# Designing a minibinder against a Hyphomicrobiales histidine kinase

The target is a histidine kinase from Hyphomicrobiales, possibly just one domain of it.

Target sequence: MGAHQVPSLIGTSEKVVDGQTVYPPKLLDLVHLSCQTFGDPELERDVLLLFLDQVESTGRALRATTSAVERGRLYHLVKGSARGVGAFQLAALAEDGEDDPQDDAHLAATLSAIEAVSSRVDELLAI

Starting binder: QSSFSLDSLRRLLLSLFFGGGGKDAVDRLVKIIKRYLNNPEEIRRFILAFVEEAEDYEEDDDEEFEEALDDFARRLLSD

Structure prediction before any mutation:
Amino acid sequence: MGAHQVPSLIGTSEKVVDGQTVYPPKLLDLVHLSCQTFGDPELERDVLLLFLDQVESTGRALRATTSAVERGRLYHLVKGSARGVGAFQLAALAEDGEDDPQDDAHLAATLSAIEAVSSRVDELLAI
Amino acid sequence: QSSFSLDSLRRLLLSLFFGGGGKDAVDRLVKIIKRYLNNPEEIRRFILAFVEEAEDYEEDDDEEFEEALDDFARRLLSD
Repeated sequence: MGAHQVPSLIGTSEKVVDGQTVYPPKLLDLVHLSCQTFGDPELERDVLLLFLDQVESTGRALRATTSAVERGRLYHLVKGSARGVGAFQLAALAEDGEDDPQDDAHLAATLSAIEAVSSRVDELLAI
Repeated sequence: QSSFSLDSLRRLLLSLFFGGGGKDAVDRLVKIIKRYLNNPEEIRRFILAFVEEAEDYEEDDDEEFEEALDDFARRLLSD
């Protein structure tokens, strides 16, 4: 439960975070996640905590590396985990980065998407 | 793209096994799997499938990754 009860969680579109335009309203496909976790709220929470730890760690590594090879590896990891939990826009951006690891625009887009998805997950977990 | 099977859960958990979650991630994964699999034969099959798919994620021989995978397997098989 977040600090603010914002109407956007009650049948309205996702809000734009802090004036930034982020990706489409479905940052995380909750139907997909529920299917993957058998509709079990405790399992969903554990999966989201695992995802948050991983994507934040991978995002830090992406910011730190200058190697196109290492970027490709990290993009591949993000793509897999994002697809798994239903963060399909993040997965698509990571795939674009994996296909062209030297493009700094792909890196910036992926890092921005990681931040957006992480914030969404924080809201769902009330942390 | 919805999937409703233990195979899908295994693939999801495998994708979350990577990426530097450390010991806390392994602890959480073991807790999750033991909630759904109590039969030793089912756990063994899960481990074998998990390890086999983990080889597809391995880019270099990584002793830390292999040890984490072994630790994960041992903890799943223990009471």

Every structure and effect described here was computed, and none was measured.

## Helix 2 and the start of the chain

The first mutant, Arg28→His in the binder's helix 2, was predicted to weaken binding. Arg28 had lain against target Leu49 and Leu50 while forming a salt bridge with Asp46. Histidine kept both leucine contacts but lost Asp46, probably because it is shorter and mostly uncharged. The starting design remained the baseline.

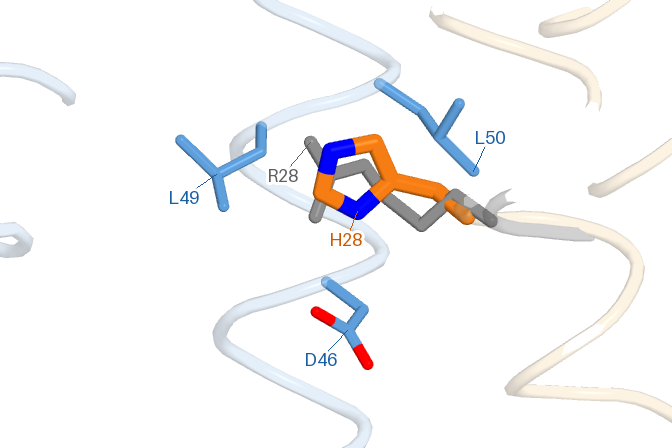
Arg28→His near target Asp46, Leu49 and Leu50, with the old side chain gray, the new one orange and target residues blue. Throughout, dashed lines are the polar contacts of just the one model drawn; the text counts only contacts that most of the models share.

With Ser3→Asn and Leu12→Gln, both in helix 1, predicted affinity fell sharply, and the pair was discarded. The mutant could not be placed reliably on the target. Ser3 had made no lasting contact, whereas Leu12 had nestled against target Val47, Gly84 and Val85. A polar amide on that nonpolar patch was the likelier culprit.

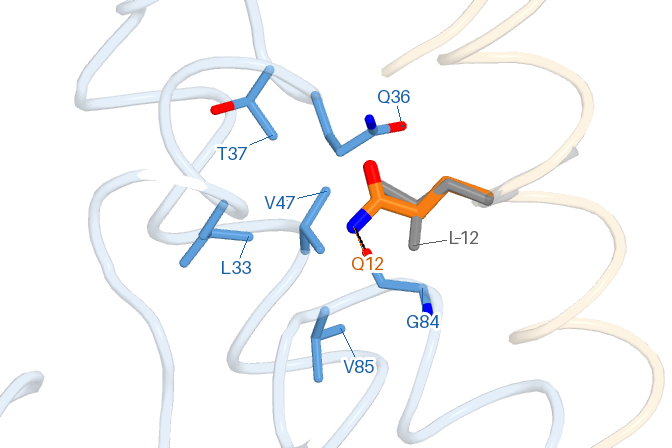
Leu12→Gln with target Val47, Gly84 and Val85.

Ser2→Ile left predicted affinity essentially unchanged and was not kept. Neither side chain at this loose end of the binder held on to the target, so the added nonpolar bulk apparently had nothing to work with.

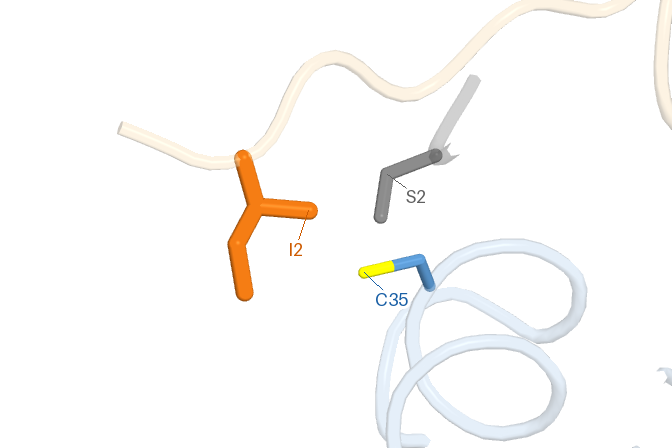
Ser2→Ile and target Cys35, with the old binder laid onto the new pose.

Combining Ser2→Thr with Phe4→Met also made little difference to predicted binding, and the baseline stood. Position 2 stayed free. In helix 1, methionine gave up the contact Phe4 had made with target Phe38, and binder Arg35 lost its salt bridge to target Asp40. Both interactions seemed dispensable here.

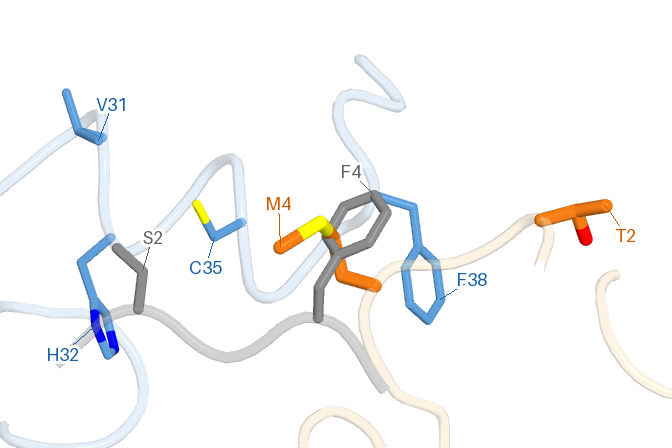
Phe4→Met and Ser2→Thr near target His32, Cys35 and Phe38.

## Helix 1, its loop and the Phe38 region

The pair Ser5→Glu and Phe18→Ser was predicted to strengthen binding and became the new baseline. In helix 1, Ser5 had only grazed target Phe38, while the longer glutamate rested against the ring. In the following loop, Phe18 had contacted target Leu77 and hydrogen-bonded through its backbone to Gln54. Serine lost that bond and only brushed Leu77. The contacts do not readily explain a net gain, and neither mutation can be credited alone.

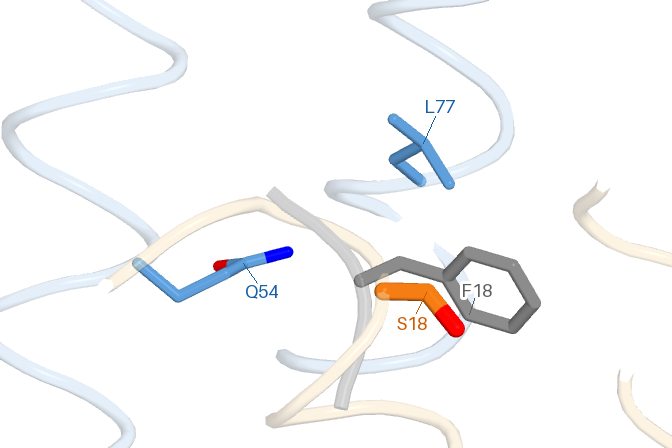
Phe18→Ser beside target Gln54 and Leu77.

Ser15→Met with Leu16→His, neighbors in helix 1, lowered predicted affinity steeply and was dropped. No dependable binding arrangement emerged. Ser15 had made a backbone hydrogen bond to target Ser81, and Leu16 had sat against Leu50, Phe51 and Ser81. A polar histidine plausibly suited that largely greasy site poorly, though methionine may have contributed.

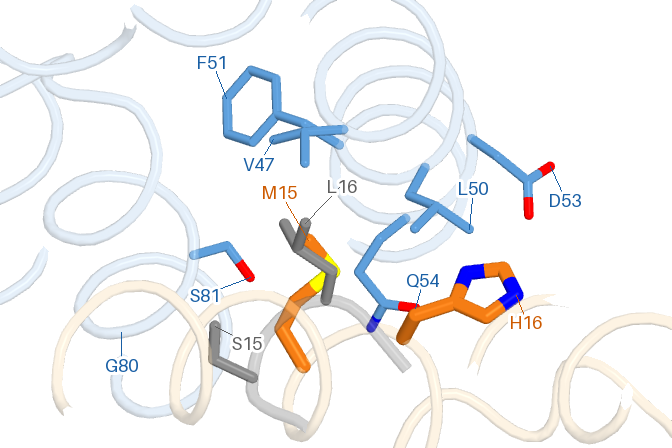
Ser15→Met and Leu16→His among target Leu50, Phe51, Gln54 and Ser81.

Leu12→Arg and Tyr36→Trp together were predicted to weaken binding severely, so neither was retained. The mutant's position on the target was uncertain. Arginine brought a charge where leucine had met target Val47 and Gly84. In helix 2, tryptophan replaced a tyrosine whose ring touched target Phe38 and Leu43 and whose hydroxyl could account for its hydrogen bond to Asp40. Either change could have been damaging.

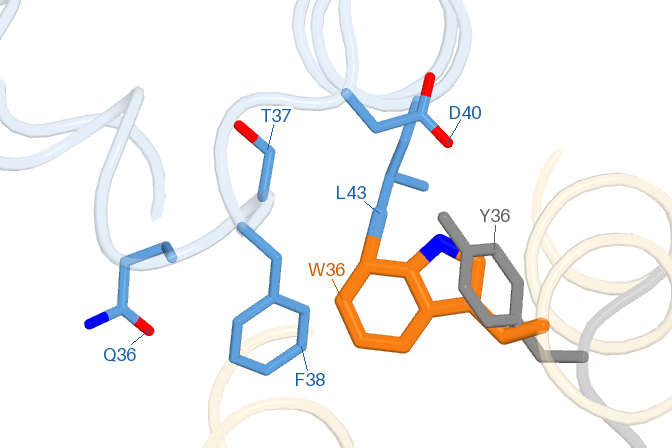
Tyr36→Trp near target Phe38, Asp40 and Leu43.

## The nonpolar face of helix 2

Predicted affinity dropped a long way with Leu29→Ala, and leucine stayed. It had pressed against target Leu50, which alanine's methyl group could scarcely reach. Binder Leu9 also lost contact with target Leu43. That more distant effect suggests Leu29 helped hold the two helices in position, besides covering a nonpolar surface itself.

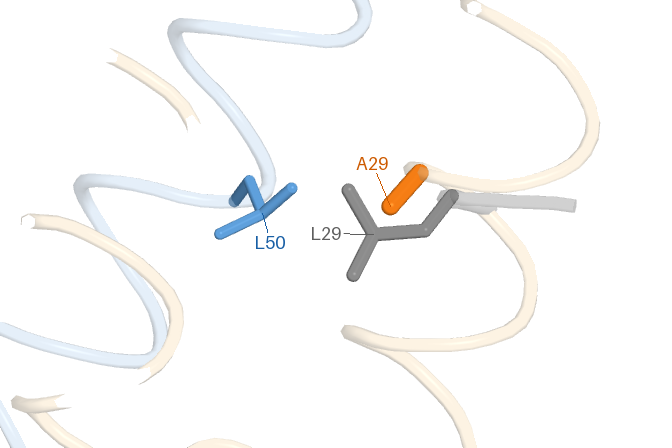
Leu29→Ala opposite target Leu50.

Ile32→Val was predicted to weaken binding and was set aside. Valine touched the same target residues as isoleucine, Leu43 and Asp46, so no missing partner explains the result. With one carbon fewer, it may simply have filled the space less snugly.

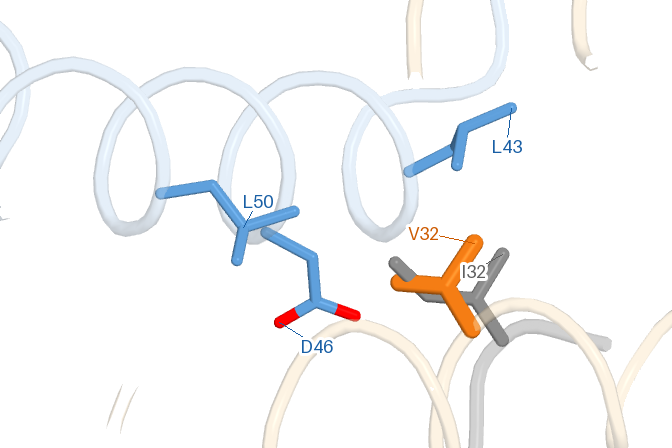
Ile32→Val with target Leu43, Asp46 and Leu50.

## Along helix 1

For Glu5→Val plus Leu13→Ile, predicted affinity fell substantially, leaving the baseline in place. Valine still met target Phe38, and isoleucine lost only the faint contact Leu13 had made with Leu50. These small differences hardly account for the outcome. Both new residues branch close to the backbone, which tends to disfavor a helix, so the cost may have arisen within the binder.

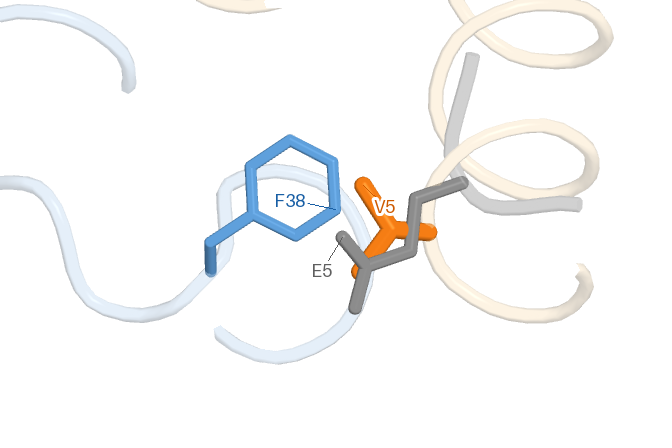
Glu5→Val beside target Phe38.

Ser15→Gln had no appreciable effect on predicted binding and was not adopted. Glutamine kept the backbone hydrogen bond to target Ser81, added one to Gln54 and reached Gly80. Binder Lys31 also gained a salt bridge with target Glu42. The extra contacts brought no evident benefit, perhaps because exposed polar groups already interact well with water.

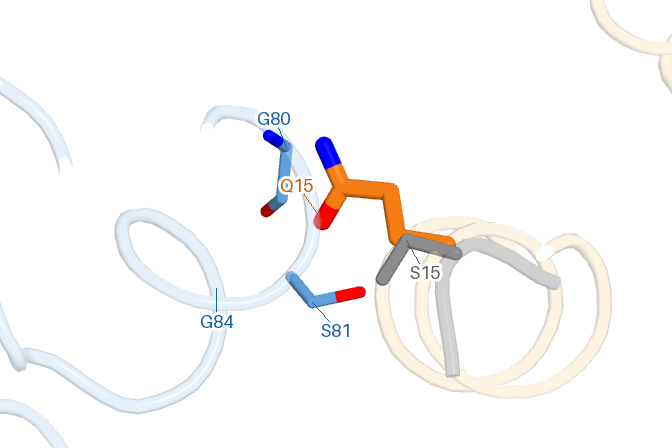
Ser15→Gln near target Gly80, Ser81 and Gly84.

On its own, Leu12→Gln was predicted to weaken binding greatly and was rejected. Leucine's contacts with target Val47 and Gly84 gave way to a complex with no trustworthy arrangement. This mutation was therefore enough to do the damage without Ser3→Asn, presumably because the patch offered an amide little in return for shedding its water.

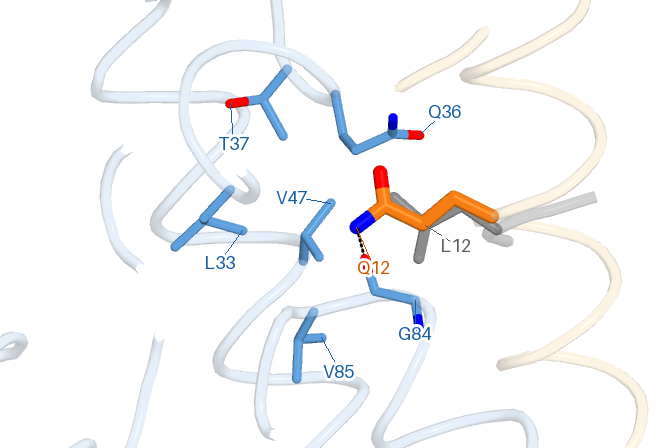
Leu12→Gln among target Thr37, Val47, Gly84 and Val85.

Glu5→Lys with Leu16→Arg brought a large fall in predicted affinity and went no further. The binder sat differently on the target, and Lys5 no longer held Phe38. Arg16 left leucine's site at Leu50, Phe51 and Ser81, instead hydrogen-bonding through its backbone to Gln54 and reaching the backbone of Gly80. Keeping a charge off the nonpolar surface may have driven the shift, though the lysine's share is unknown.

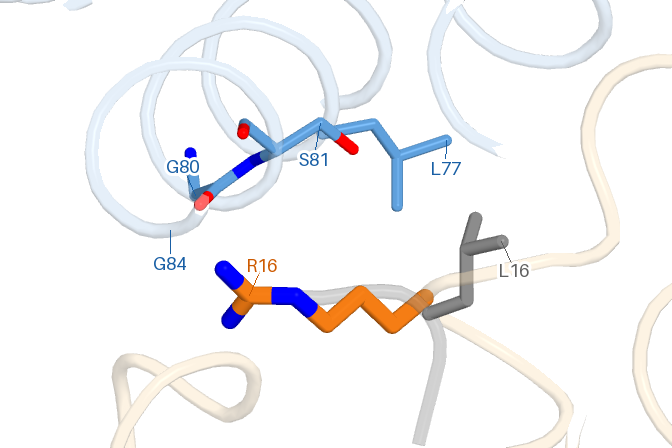
Leu16→Arg near target Leu77, Gly80 and Ser81, with the old binder laid onto the new pose.

## The connecting loop and the Val47 patch

Predicted affinity rose with Gly22→Ser, which joined the baseline. Glycine, in the loop between helices 1 and 2, had made no persistent contact, whereas serine hydrogen-bonded to target Asp53. A hydroxyl is a good partner for a carboxylate, and replacing glycine may also have steadied this flexible stretch.

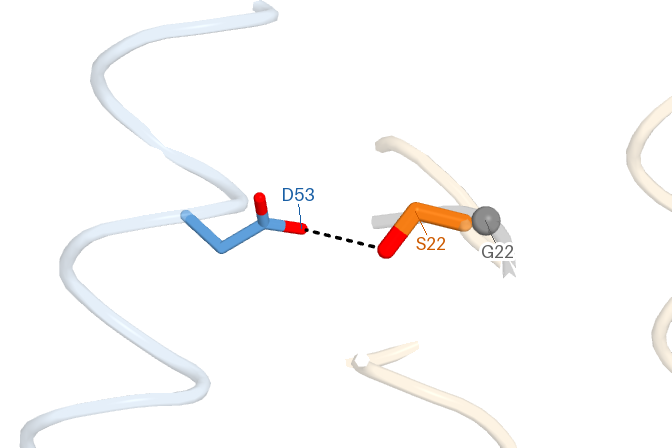
Gly22→Ser beside target Asp53.

Leu12→Trp was predicted to weaken binding drastically and was not carried forward. Where leucine had fitted against target Val47 and Gly84, tryptophan left the binder without a convincing placement. Being hydrophobic was evidently not enough, and the double ring was probably too bulky for the site.

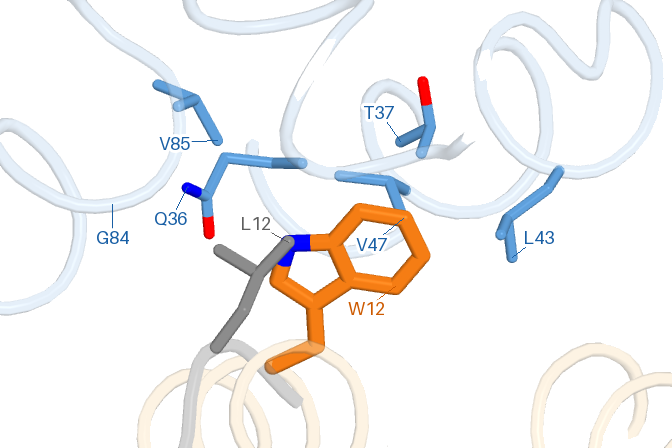
Leu12→Trp near target Val47, Gly84 and Val85, with the mutant laid onto the earlier design's pose.

With Gln1→Trp and Leu12→Val, predicted affinity again fell heavily, and the baseline was kept. Position 1, at the binder's tip, touched target Phe38 before and after. Val12 met Gln36 instead of Val47 and Gly84. Elsewhere, binder Leu16 gained target Val85, and binder Tyr36 lost Phe38. Valine may have been too short for leucine's site, although the tryptophan's effect cannot be separated out.

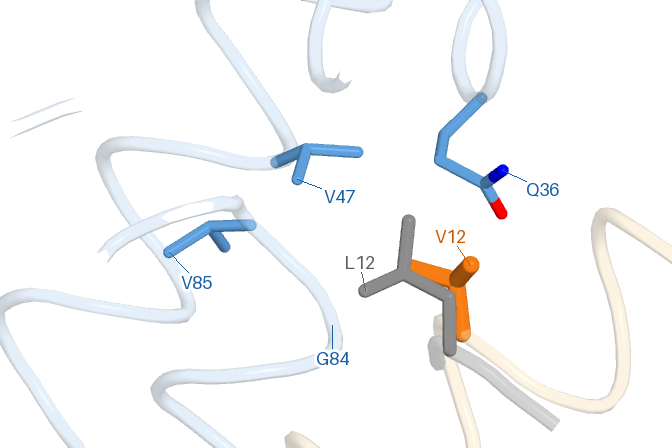
Leu12→Val with target Gln36, Val47, Gly84 and Val85.

## The polar edges of the interface

Lys31→Asn in helix 2 left predicted binding about where it was, and lysine was retained. Its salt bridges with target Glu42 and Asp46 disappeared, while binder Ser15 gained a backbone hydrogen bond to target Gln54. That bond may have compensated, or the bridges may have added little with binder Arg28 and Arg35 already facing this acidic patch.

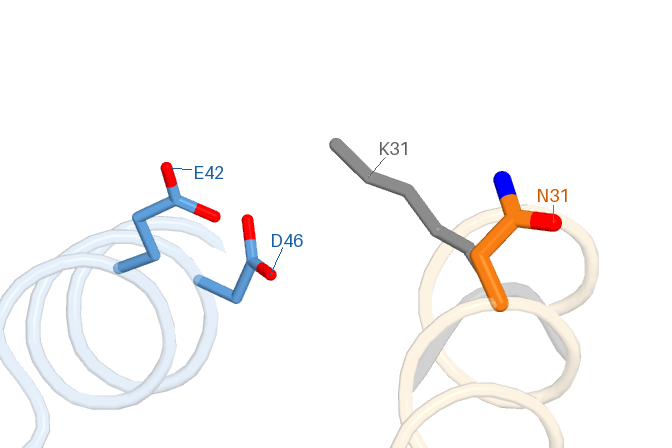
Lys31→Asn opposite target Glu42 and Asp46.

Ser8→Gln together with Gly21→Gln was predicted to strengthen binding, and both entered the baseline. In helix 1, Ser8 had only skimmed target Gln36. Glutamine lay against Gln36 and Phe38 and hydrogen-bonded to the backbone of Cys35. In the loop, Gln21 just brushed target Asp53, where glycine had made no stable contact.

Elsewhere, binder Leu12 picked up target Gln36, Ser15 made a backbone hydrogen bond to Gln54, and Ser18 settled against Leu77, while Leu16 lost a contact with Val47. The reach and polar tip of Gln8 offer the most obvious explanation, but neither mutation was tested alone.

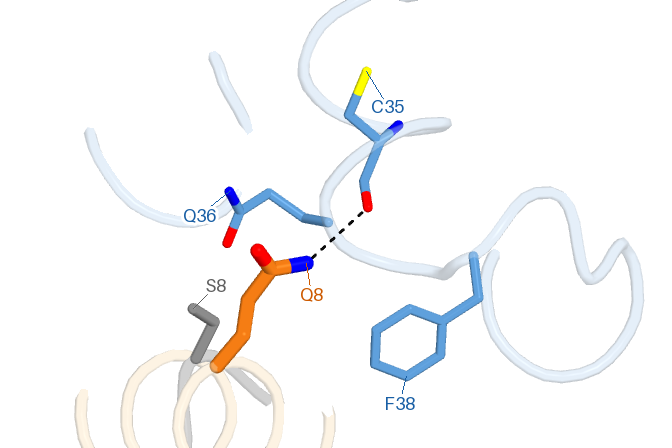
Ser8→Gln with target Cys35, Gln36 and Phe38.

Glu5→Tyr with Tyr36→Pro was predicted to weaken binding considerably and was discarded. No credible complex resulted. Glu5 had leaned on target Phe38, while Tyr36 had contacted Phe38 and Leu43 and hydrogen-bonded to Asp40. Proline could not replace that ring or hydroxyl and might have distorted helix 2, though the bulkier residue at position 5 may also have interfered.

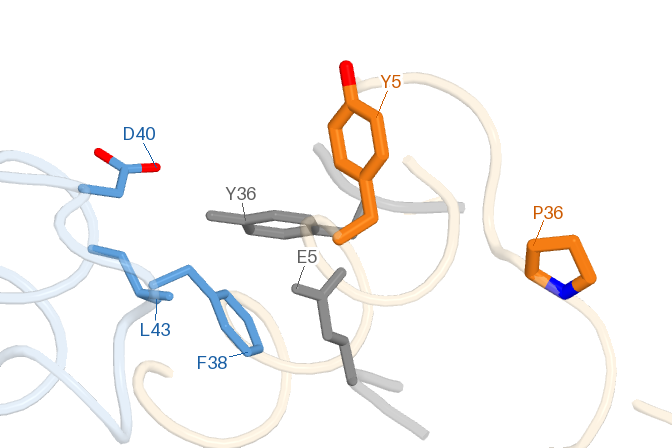
Tyr36→Pro and Glu5→Tyr near target Phe38, Asp40 and Leu43, with the mutant laid onto the earlier design's pose.

## The interface as a whole

The best design carried Ser5→Glu, Ser8→Gln, Phe18→Ser, Gly21→Gln and Gly22→Ser. It was predicted to bind far more strongly than the starting design, with a confidently modelled interface.

Final binder: QSSFELDQLRRLLLSLFSGGQSKDAVDRLVKIIKRYLNNPEEIRRFILAFVEEAEDYEEDDDEEFEEALDDFARRLLSD

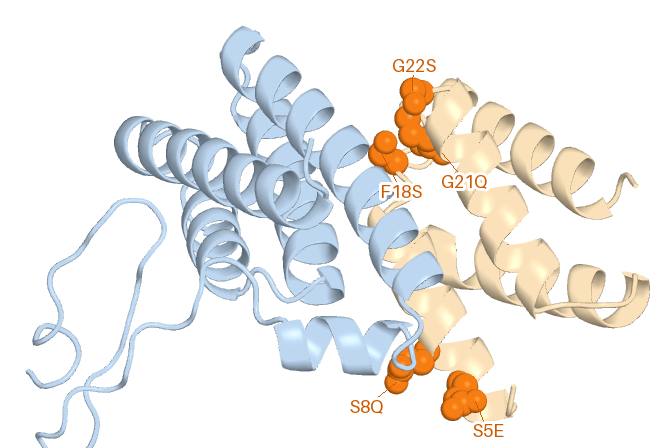
The final complex, with the target pale blue, the binder pale orange and side chains that differ from the start as orange spheres.

The predictions favor a closely fitted nonpolar center: binder Leu12 against target Val47 and Gly84, Leu16 against Leu50 and Phe51, Leu29 against Leu50, and Ile32 against Leu43. They argue against polar or oversized residues at position 12 and against trimming positions 29 and 32. Polar or charged replacements for Leu16 also fared badly, though only in double mutants.

Around that center, the predictions favor arginine at binder position 28, long enough to cover target Leu49 and Leu50 and pair with Asp46, and serine at 22 to hydrogen-bond with Asp53. On evidence from paired mutations, they also support Glu5 and Gln8 beside target Phe38, and keeping Tyr36 for its fit with Phe38, Leu43 and Asp40. Binder positions 2, 4, 15 and 31 appear more forgiving, while proline and additional branching near the backbone look risky in the helices.